# Side-chain replacements in a nanobody against a Chloroflexota response regulatory domain

The target is a response regulatory domain-containing protein from Chloroflexota.

Target sequence: MEIVIVSPESRRRDNLISMLESIVPPSSIKMVELCGDVEKLANPANPAIVFIDYREPEKCIDKDISSLIMNHAIHYIVLLVSRNGPSAHFTHYSSCELIYDEISIEMLKHLLRNVQLKSN

Starting nanobody, numbered sequentially along the chain: QVQLQESGGGLVQAGGSLRLSCAASGSTSSIQVVGWYRQAPGKEREQVAGILRGGLTRYADSVKGRFTISRDNDTVYLQMNSLKPEDTAVYYCAAKALIPGNPYAVENYWGQGTQVTVSS

Here is the predicted structure of the unmutated complex.
Amino acid sequence: MEIVIVSPESRRRDNLISMLESIVPPSSIKMVELCGDVEKLANPANPAIVFIDYREPEKCIDKDISSLIMNHAIHYIVLLVSRNGPSAHFTHYSSCELIYDEISIEMLKHLLRNVQLKSN
Amino acid sequence: QVQLQESGGGLVQAGGSLRLSCAASGSTSSIQVVGWYRQAPGKEREQVAGILRGGLTRYADSVKGRFTISRDNDTVYLQMNSLKPEDTAVYYCAAKALIPGNPYAVENYWGQGTQVTVSS
């Protein structure tokens, strides 16, 4: 399972990486600045969980998010959104989640465990 | 579980048309995305088109304006017009489906593939 972070260089990105490195091997974490670059890393044989800093949507517009949802190499998408930011209407897709608050390490552990497990 | 059966492939002259069908059976209510992929000899498998449960569609740049994906109940179609020799490939239907009891997890299902050959 690969983890791909779509975000410009920022303190916020570095904090997310630091939390993820406490949970998963650093070699499974990839970073890109543009949603279009995720498709270059995506591989159906090695599925990905994508974290998108959607608080600055110029880098990932709604069309880009829709393309990722449709990509079979992308198993789950987490959109990091602002409470006062642009509306995103992706909540009706089970493989896409919006997080309005700062994501905690416990939320990351819960999400990563459940995305990797199959139903009994 | 989901089973996918492709049909409609064959030999066609350049400029011609074909319509591929992907019939889904089993737990089809769990399907969130259906896509068409293709793989030419010596090349990586690439996504050609996709359709979400809600009807939103996506196309690779190489087929925009020529191919149309559509859905009727549990059957997804790929209408391929203005075919070129470069479209020659094995075409695969794929479904991204929810895993029962785990809202964070999806599973991919693939058809066996159907050959499309476009002659000059």

Every structure and binding outcome described here is a computed prediction, and none is a measurement.

Variant 1. N102V exchanges a polar amide in the nanobody's CDR3 for a small, branched hydrocarbon. The starting design cannot be placed reliably on the target, so N102 has no known partner. Predicted affinity is essentially unchanged. The placement stays uncertain, and the starting design remains the incumbent, the best design so far.

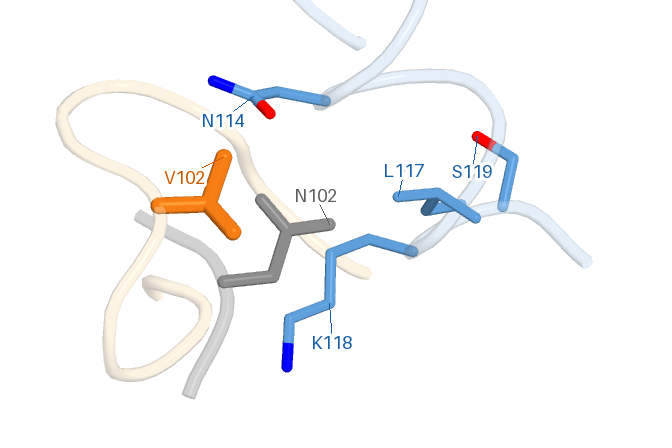
N102V near target N114, L117, K118 and S119, with the old side chain gray, the new one orange and target residues blue. Each close-up shows one of several predicted models, with close polar atoms joined by dashes; some don't hold up in repeat predictions, and the text doesn't count them.

Variant 2. A95S+Y104Q+N108S alters three CDR3 residues that have no assignable contacts, adding a hydroxyl, removing an aromatic ring and shortening a polar side chain. Predicted affinity falls. No dependable binding mode emerges, and the loss cannot be traced to any single replacement.

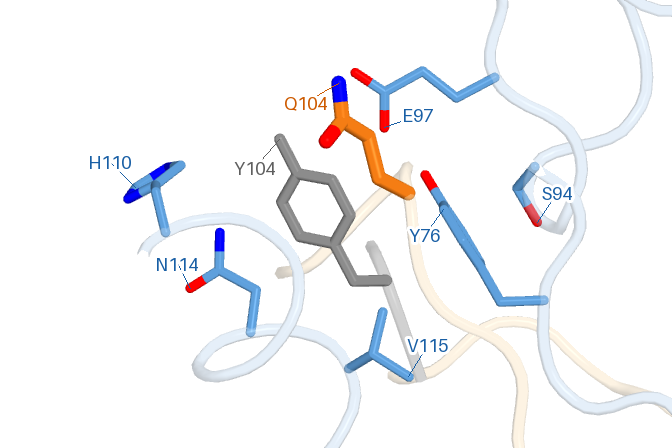
Y104Q near target Y76, H110, N114 and V115.

Variant 3. Q32N+V33T+L98F shortens one CDR1 side chain, makes its neighbor polar and puts a ring into CDR3. The original residues' partners are unknown. The combination is computed to be unfavorable, and with the complex still ill defined, no contacts explain why.

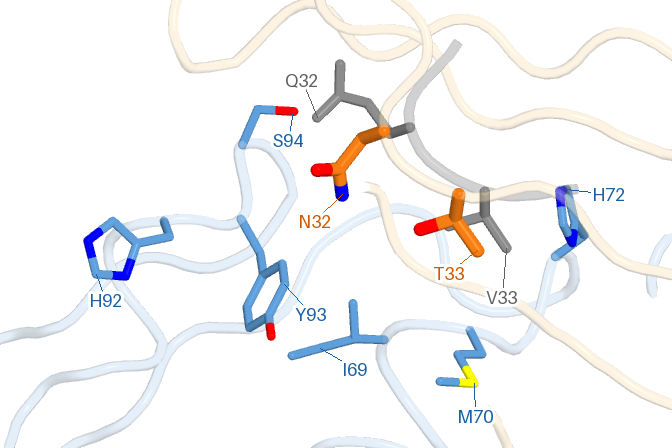
Q32N and V33T near target M70, H72, Y93 and S94.

Variant 4. N108S now appears alone, replacing a CDR3 amide of uncertain role with a shorter, hydroxyl-bearing side chain. Predicted affinity falls. The model offers no structural reason, but this replacement may have contributed to the loss in variant 2.

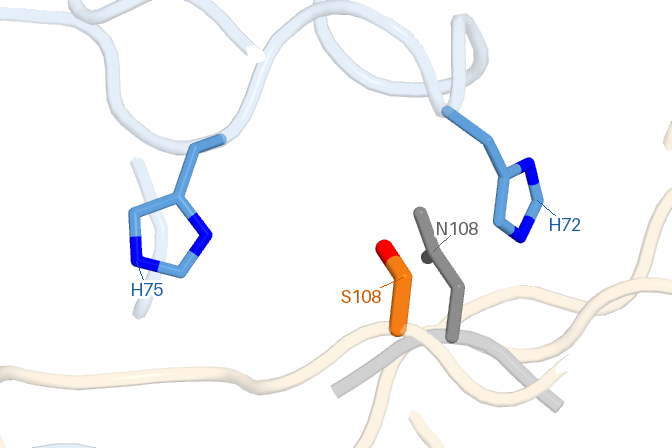
N108S near target H72 and H75.

Variant 5. V106L lengthens a hydrophobic CDR3 side chain whose contacts are likewise unresolved. The replacement is computed to be unfavorable. The nanobody's position remains doubtful, so all that can be said is that extra hydrocarbon here does not help this design.

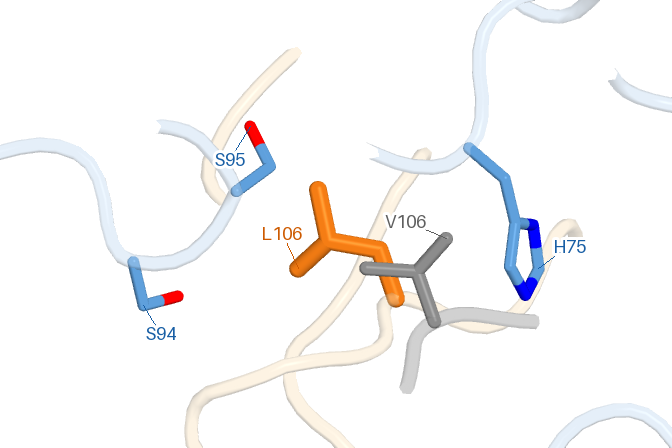
V106L near target H75, S94 and S95.

Variant 6. A95N puts an amide at the base of CDR3, where the alanine has no established partner. Predicted affinity rises, and this variant becomes the incumbent. The nanobody now takes up a well-defined position on the target, although its N95 only grazes target H72. So light a contact hardly explains the gain; the asparagine may instead help shape the loop.

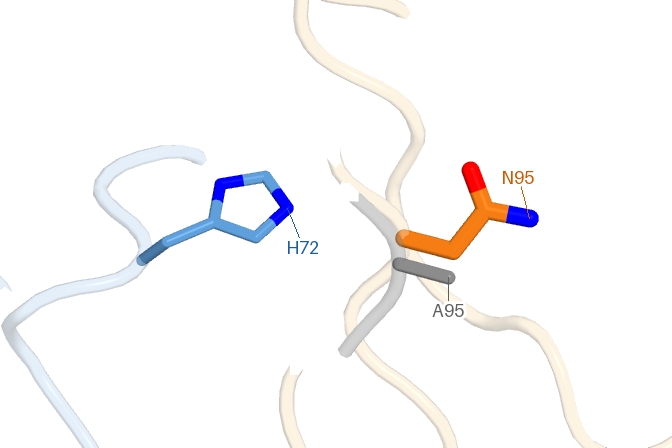
A95N beside target H72.

Variant 7. R58H+A94L+N108Q changes three interface residues. In CDR2, R58 hydrogen-bonds to target S67 and rests against target M70. In CDR3, A94 and N108 both lie against target H72 and hydrogen-bond to it, A94 through its own backbone and N108 to the histidine's backbone. Predicted affinity falls sharply, and the defined binding mode is lost. Crowding around H72 or the loss of arginine's reach could be responsible, but this variant cannot separate them.

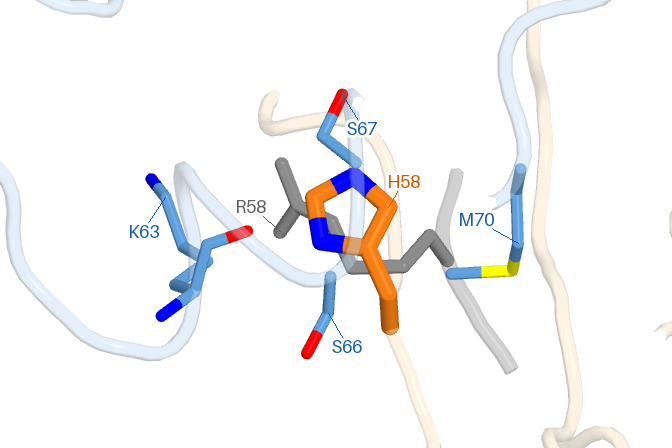
R58H near target S66, S67 and M70.

Variant 8. V106R places a long, positively charged side chain in CDR3, where valine touches target H75. This is computed to be favorable, and R106 joins N95 in the incumbent. The arginine keeps the H75 contact, extends to target Y76 and hydrogen-bonds to the backbone of target S94. It probably succeeds by combining a stem that packs with a tip that donates hydrogen bonds, something neither valine nor leucine offers.

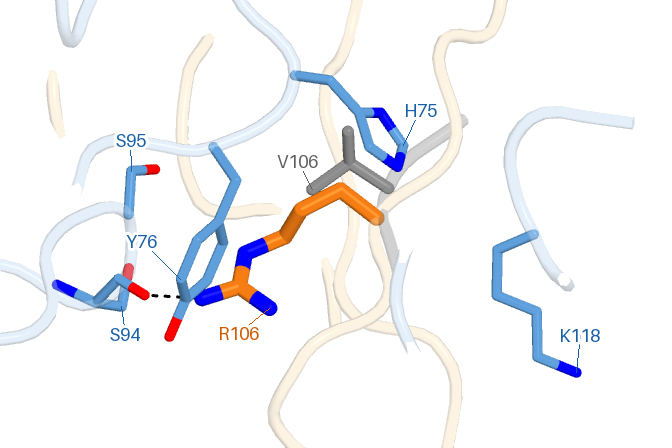
V106R among target H75, Y76, S94 and S95.

Variant 9. L98P introduces proline at a CDR3 position where leucine makes no lasting contact with the target. Predicted affinity falls. Proline finds no steady partner either, so contacts do not account for the result. Its ring restricts the backbone and may disturb the loop that carries the neighboring contact residues.

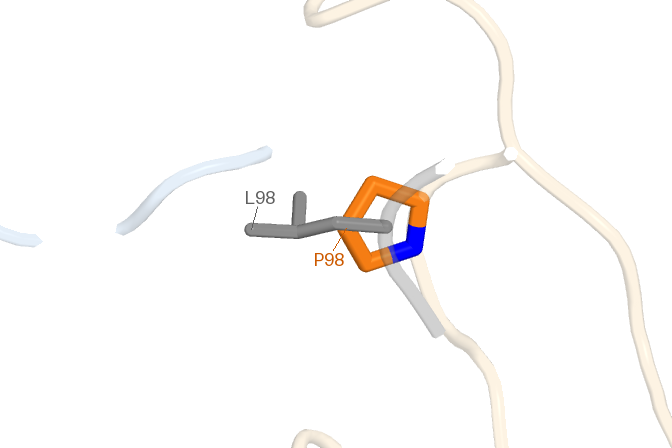
L98P, with no target residue close enough to be drawn.

Variant 10. I99E puts a negative charge in CDR3, where isoleucine leans against target K118. The computed effect is strongly unfavorable, and the nanobody can no longer be placed with confidence. Glutamate might seem a natural partner for lysine, but lysine also has a long hydrocarbon stem, and a nonpolar contact with that stem may matter more here than charge pairing.

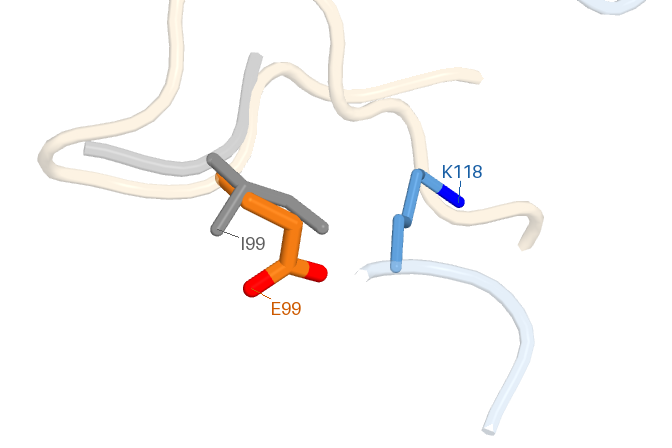
I99E near target K118.

Variant 11. G35L adds a bulky side chain at the end of CDR1, where glycine just brushes target H72. Predicted affinity drops steeply, and no reliable binding mode remains. The likely reason is that glycine leaves room for the histidine, and leucine intrudes on that space.

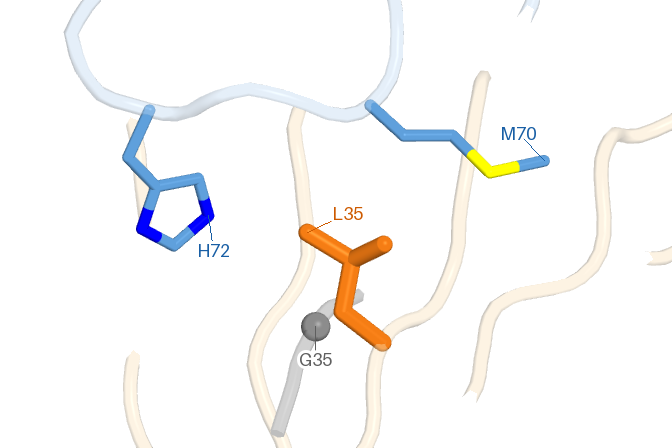
G35L near target M70 and H72.

Variant 12. N108S returns, now in an incumbent whose N108 lies against target H72 and hydrogen-bonds to its backbone. The replacement is computed to be highly unfavorable, and the model loses its hold on a definite complex. Serine can form hydrogen bonds, but it is probably too short to reproduce those of the asparagine. The result agrees with variant 4.

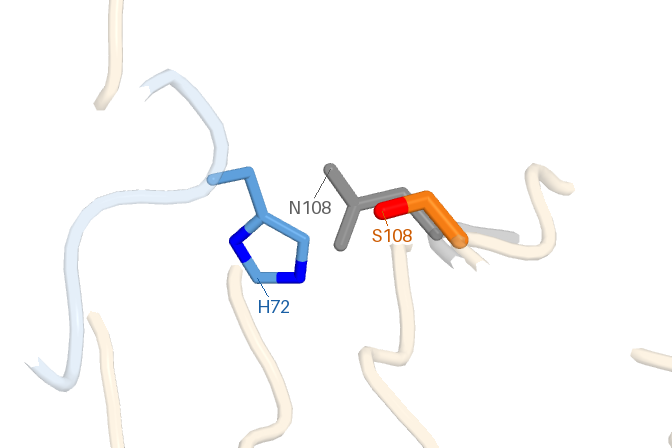
N108S near target H72.

Variant 13. R106N shortens the arginine that touches target H75 and Y76 and bonds to the backbone of target S94. Predicted affinity falls. N106 hydrogen-bonds to both the side chain and the backbone of H75, and the nanobody's I99 picks up a contact with target S119, but the links to Y76 and S94 disappear. Nearby hydrogen bonds apparently do not make up for arginine's reach and packing surface.

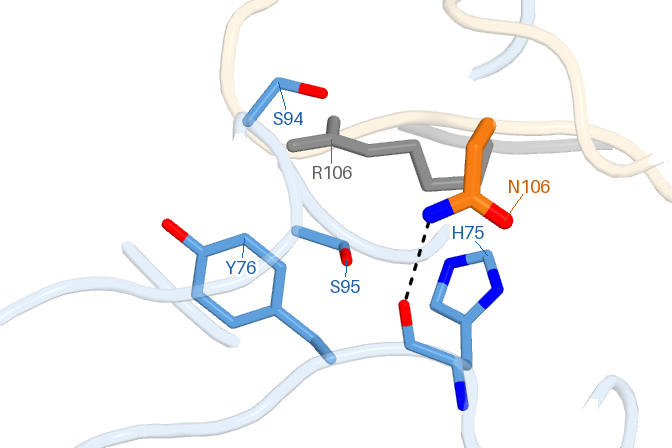
R106N among target H75, Y76, S94 and S95.

Variant 14. Y104P+R106G+N108T alters three CDR3 contact residues. Y104 nestles among target Y76, H110, L111, N114 and V115; R106 spans target H75, Y76 and S94; and N108 holds target H72. A large fall in predicted affinity follows, and the placement becomes uncertain. Losing the aromatic ring, the arginine or the amide could each be costly, and proline and glycine may also reshape the loop. Their shares cannot be told apart.

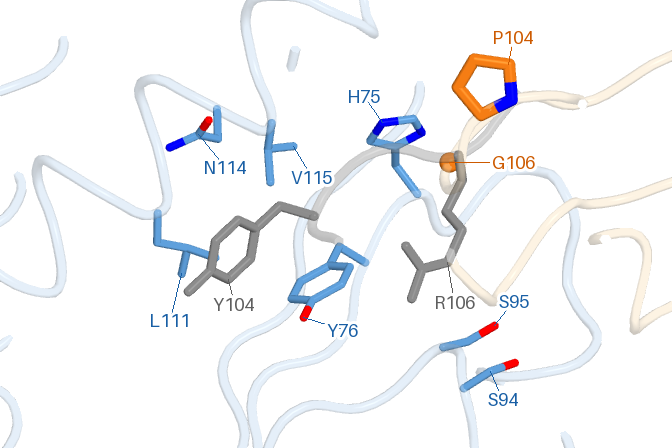
Y104P and R106G superposed on the incumbent's pose, near target H75, Y76, S94, L111, N114 and V115.

Variant 15. Q32E turns a CDR1 amide that touches target S94 into a carboxylate of nearly the same shape. Predicted affinity rises, and E32 is carried forward. The glutamate hydrogen-bonds to S94. The nanobody's R106 also adjusts, leaving target Y76 while gaining a contact with target S95, a hydrogen bond to S94 itself and another from its own backbone to target H75. A carboxylate is a good acceptor for a serine hydroxyl, and the gain plausibly reflects this richer polar network.

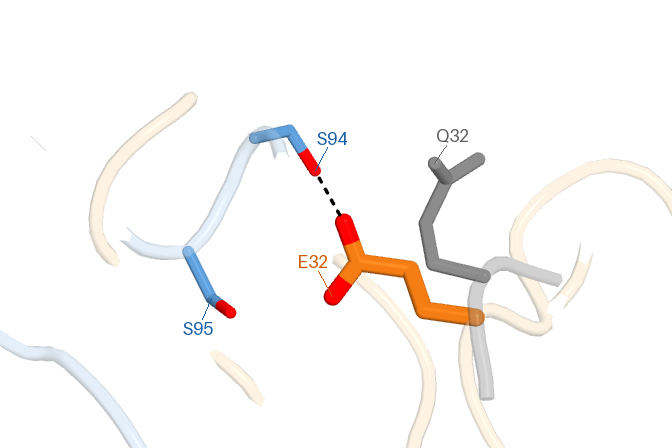
Q32E beside target S94 and S95.

Variant 16. G50A+L52A+I99V makes three nonpolar changes. In CDR2, G50 scarcely reaches target M70, while L52 touches target M70 and Y93; in CDR3, I99 meets target K118. The set is computed to be favorable, and all three replacements enter the incumbent. Both alanines now sit against M70, the Y93 contact is gone, and V99 touches target K118 and S119. The nanobody's R58 gives up a hydrogen bond to target S66 and forms a salt bridge with target E39. Redistributing bulk may seat the methionine better, though no single replacement can be credited.

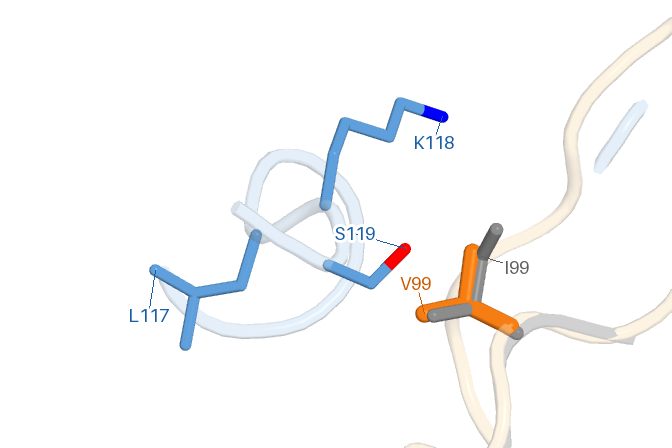
I99V near target L117, K118 and S119.

Variant 17. A52N+N102D+N108G affects CDR2 and CDR3. A52 touches target M70, and N102 hydrogen-bonds to the backbone of target N114 and L117. N108 bonds to the backbone of target P44 and H72 and to target H75, while also resting against H72. Predicted affinity falls sharply, leaving no trustworthy binding mode. Removing the N108 side chain is a plausible cause, given the serine variants. However, aspartate cannot donate hydrogen bonds as asparagine does, and a polar residue may suit M70 poorly, so all three could contribute.

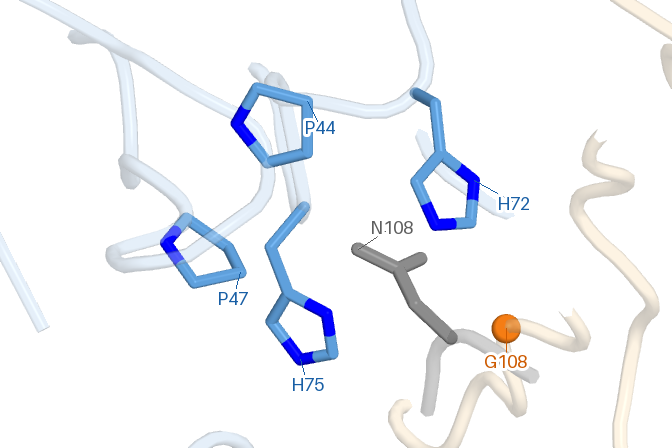
N108G near target P44, P47, H72 and H75.

Variant 18. N95R puts a long, charged side chain at the base of CDR3, where asparagine only skims target H72. The replacement is computed to be unfavorable. Arginine makes the same marginal contact, so the interface does not explain the difference. As in variant 6, this position may act through the nanobody's own structure.

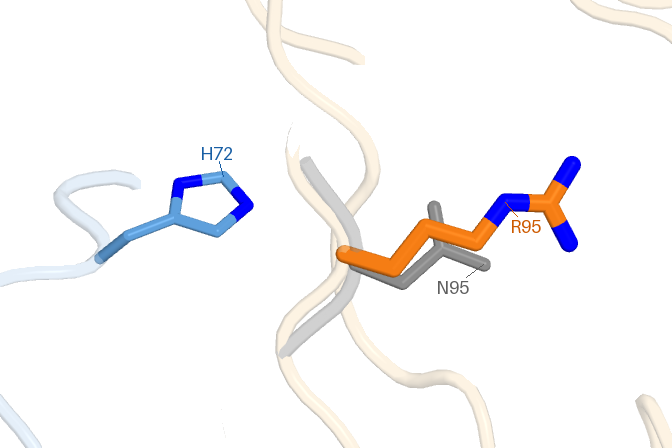
N95R beside target H72.

Variant 19. G35L is tried again in the current incumbent, where glycine still makes only glancing contact with target H72. Predicted affinity falls steeply. This time the complex stays well defined: the nanobody's L35 and W110 touch H72, and its L56 reaches target Y93. However, its V33 loses both packing and a backbone hydrogen bond with H72, and its Y37 loses a bond to the H72 backbone. Leucine appears to gain its contact by displacing the histidine from better partners.

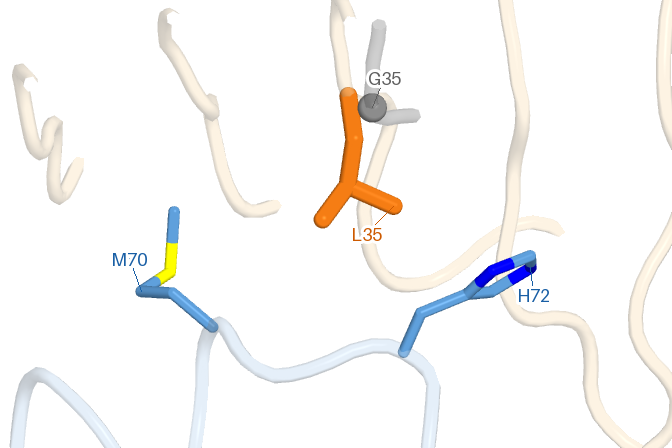
G35L beside target M70 and H72.

The best design overall is variant 16, which carries Q32E+G50A+L52A+A95N+I99V+V106R. Its predicted affinity is far above that of the starting design, and its interface is modelled with confidence.

Final nanobody sequence: QVQLQESGGGLVQAGGSLRLSCAASGSTSSIEVVGWYRQAPGKEREQVAAIARGGLTRYADSVKGRFTISRDNDTVYLQMNSLKPEDTAVYYCANKALVPGNPYARENYWGQGTQVTVSS

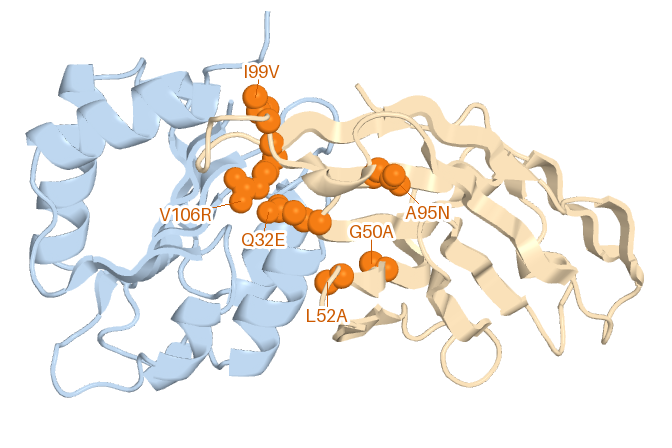
The whole final complex, with the target pale blue, the nanobody pale orange and the side chains that differ from the start as orange spheres.

The predictions favor a binder that surrounds target H72 without crowding it. Nanobody V33, Y37, A94, K96 and N108 supply packing and hydrogen bonds there, many involving backbone atoms. Position 35 does best as glycine and position 108 as asparagine. Asparagine is also preferred at nanobody position 95, despite its minimal contact.

Beside this site, the models favor nonpolar packing around target M70, provided by nanobody V33, A50, A52 and L56, with R58 lying alongside and pairing with target E39. Around target H75, S94 and S95, they favor a long hydrogen-bond donor at nanobody position 106 and a carboxylate at position 32. Farther along CDR3, aromatic Y104 covers target Y76, H110, L111, N114 and V115, N102 bonds to the target backbone, and nonpolar V99 meets target K118 and S119. The support for the alanines, V99, R58 and Y104 comes from contacts and combined replacements, so their individual preferences are less certain.

The changes predicted to weaken binding, and so to be avoided, are bulk at nanobody position 35, a shortened side chain at 106 or 108, arginine at 95, proline at 98 and a negative charge at 99, even with a target lysine next to it.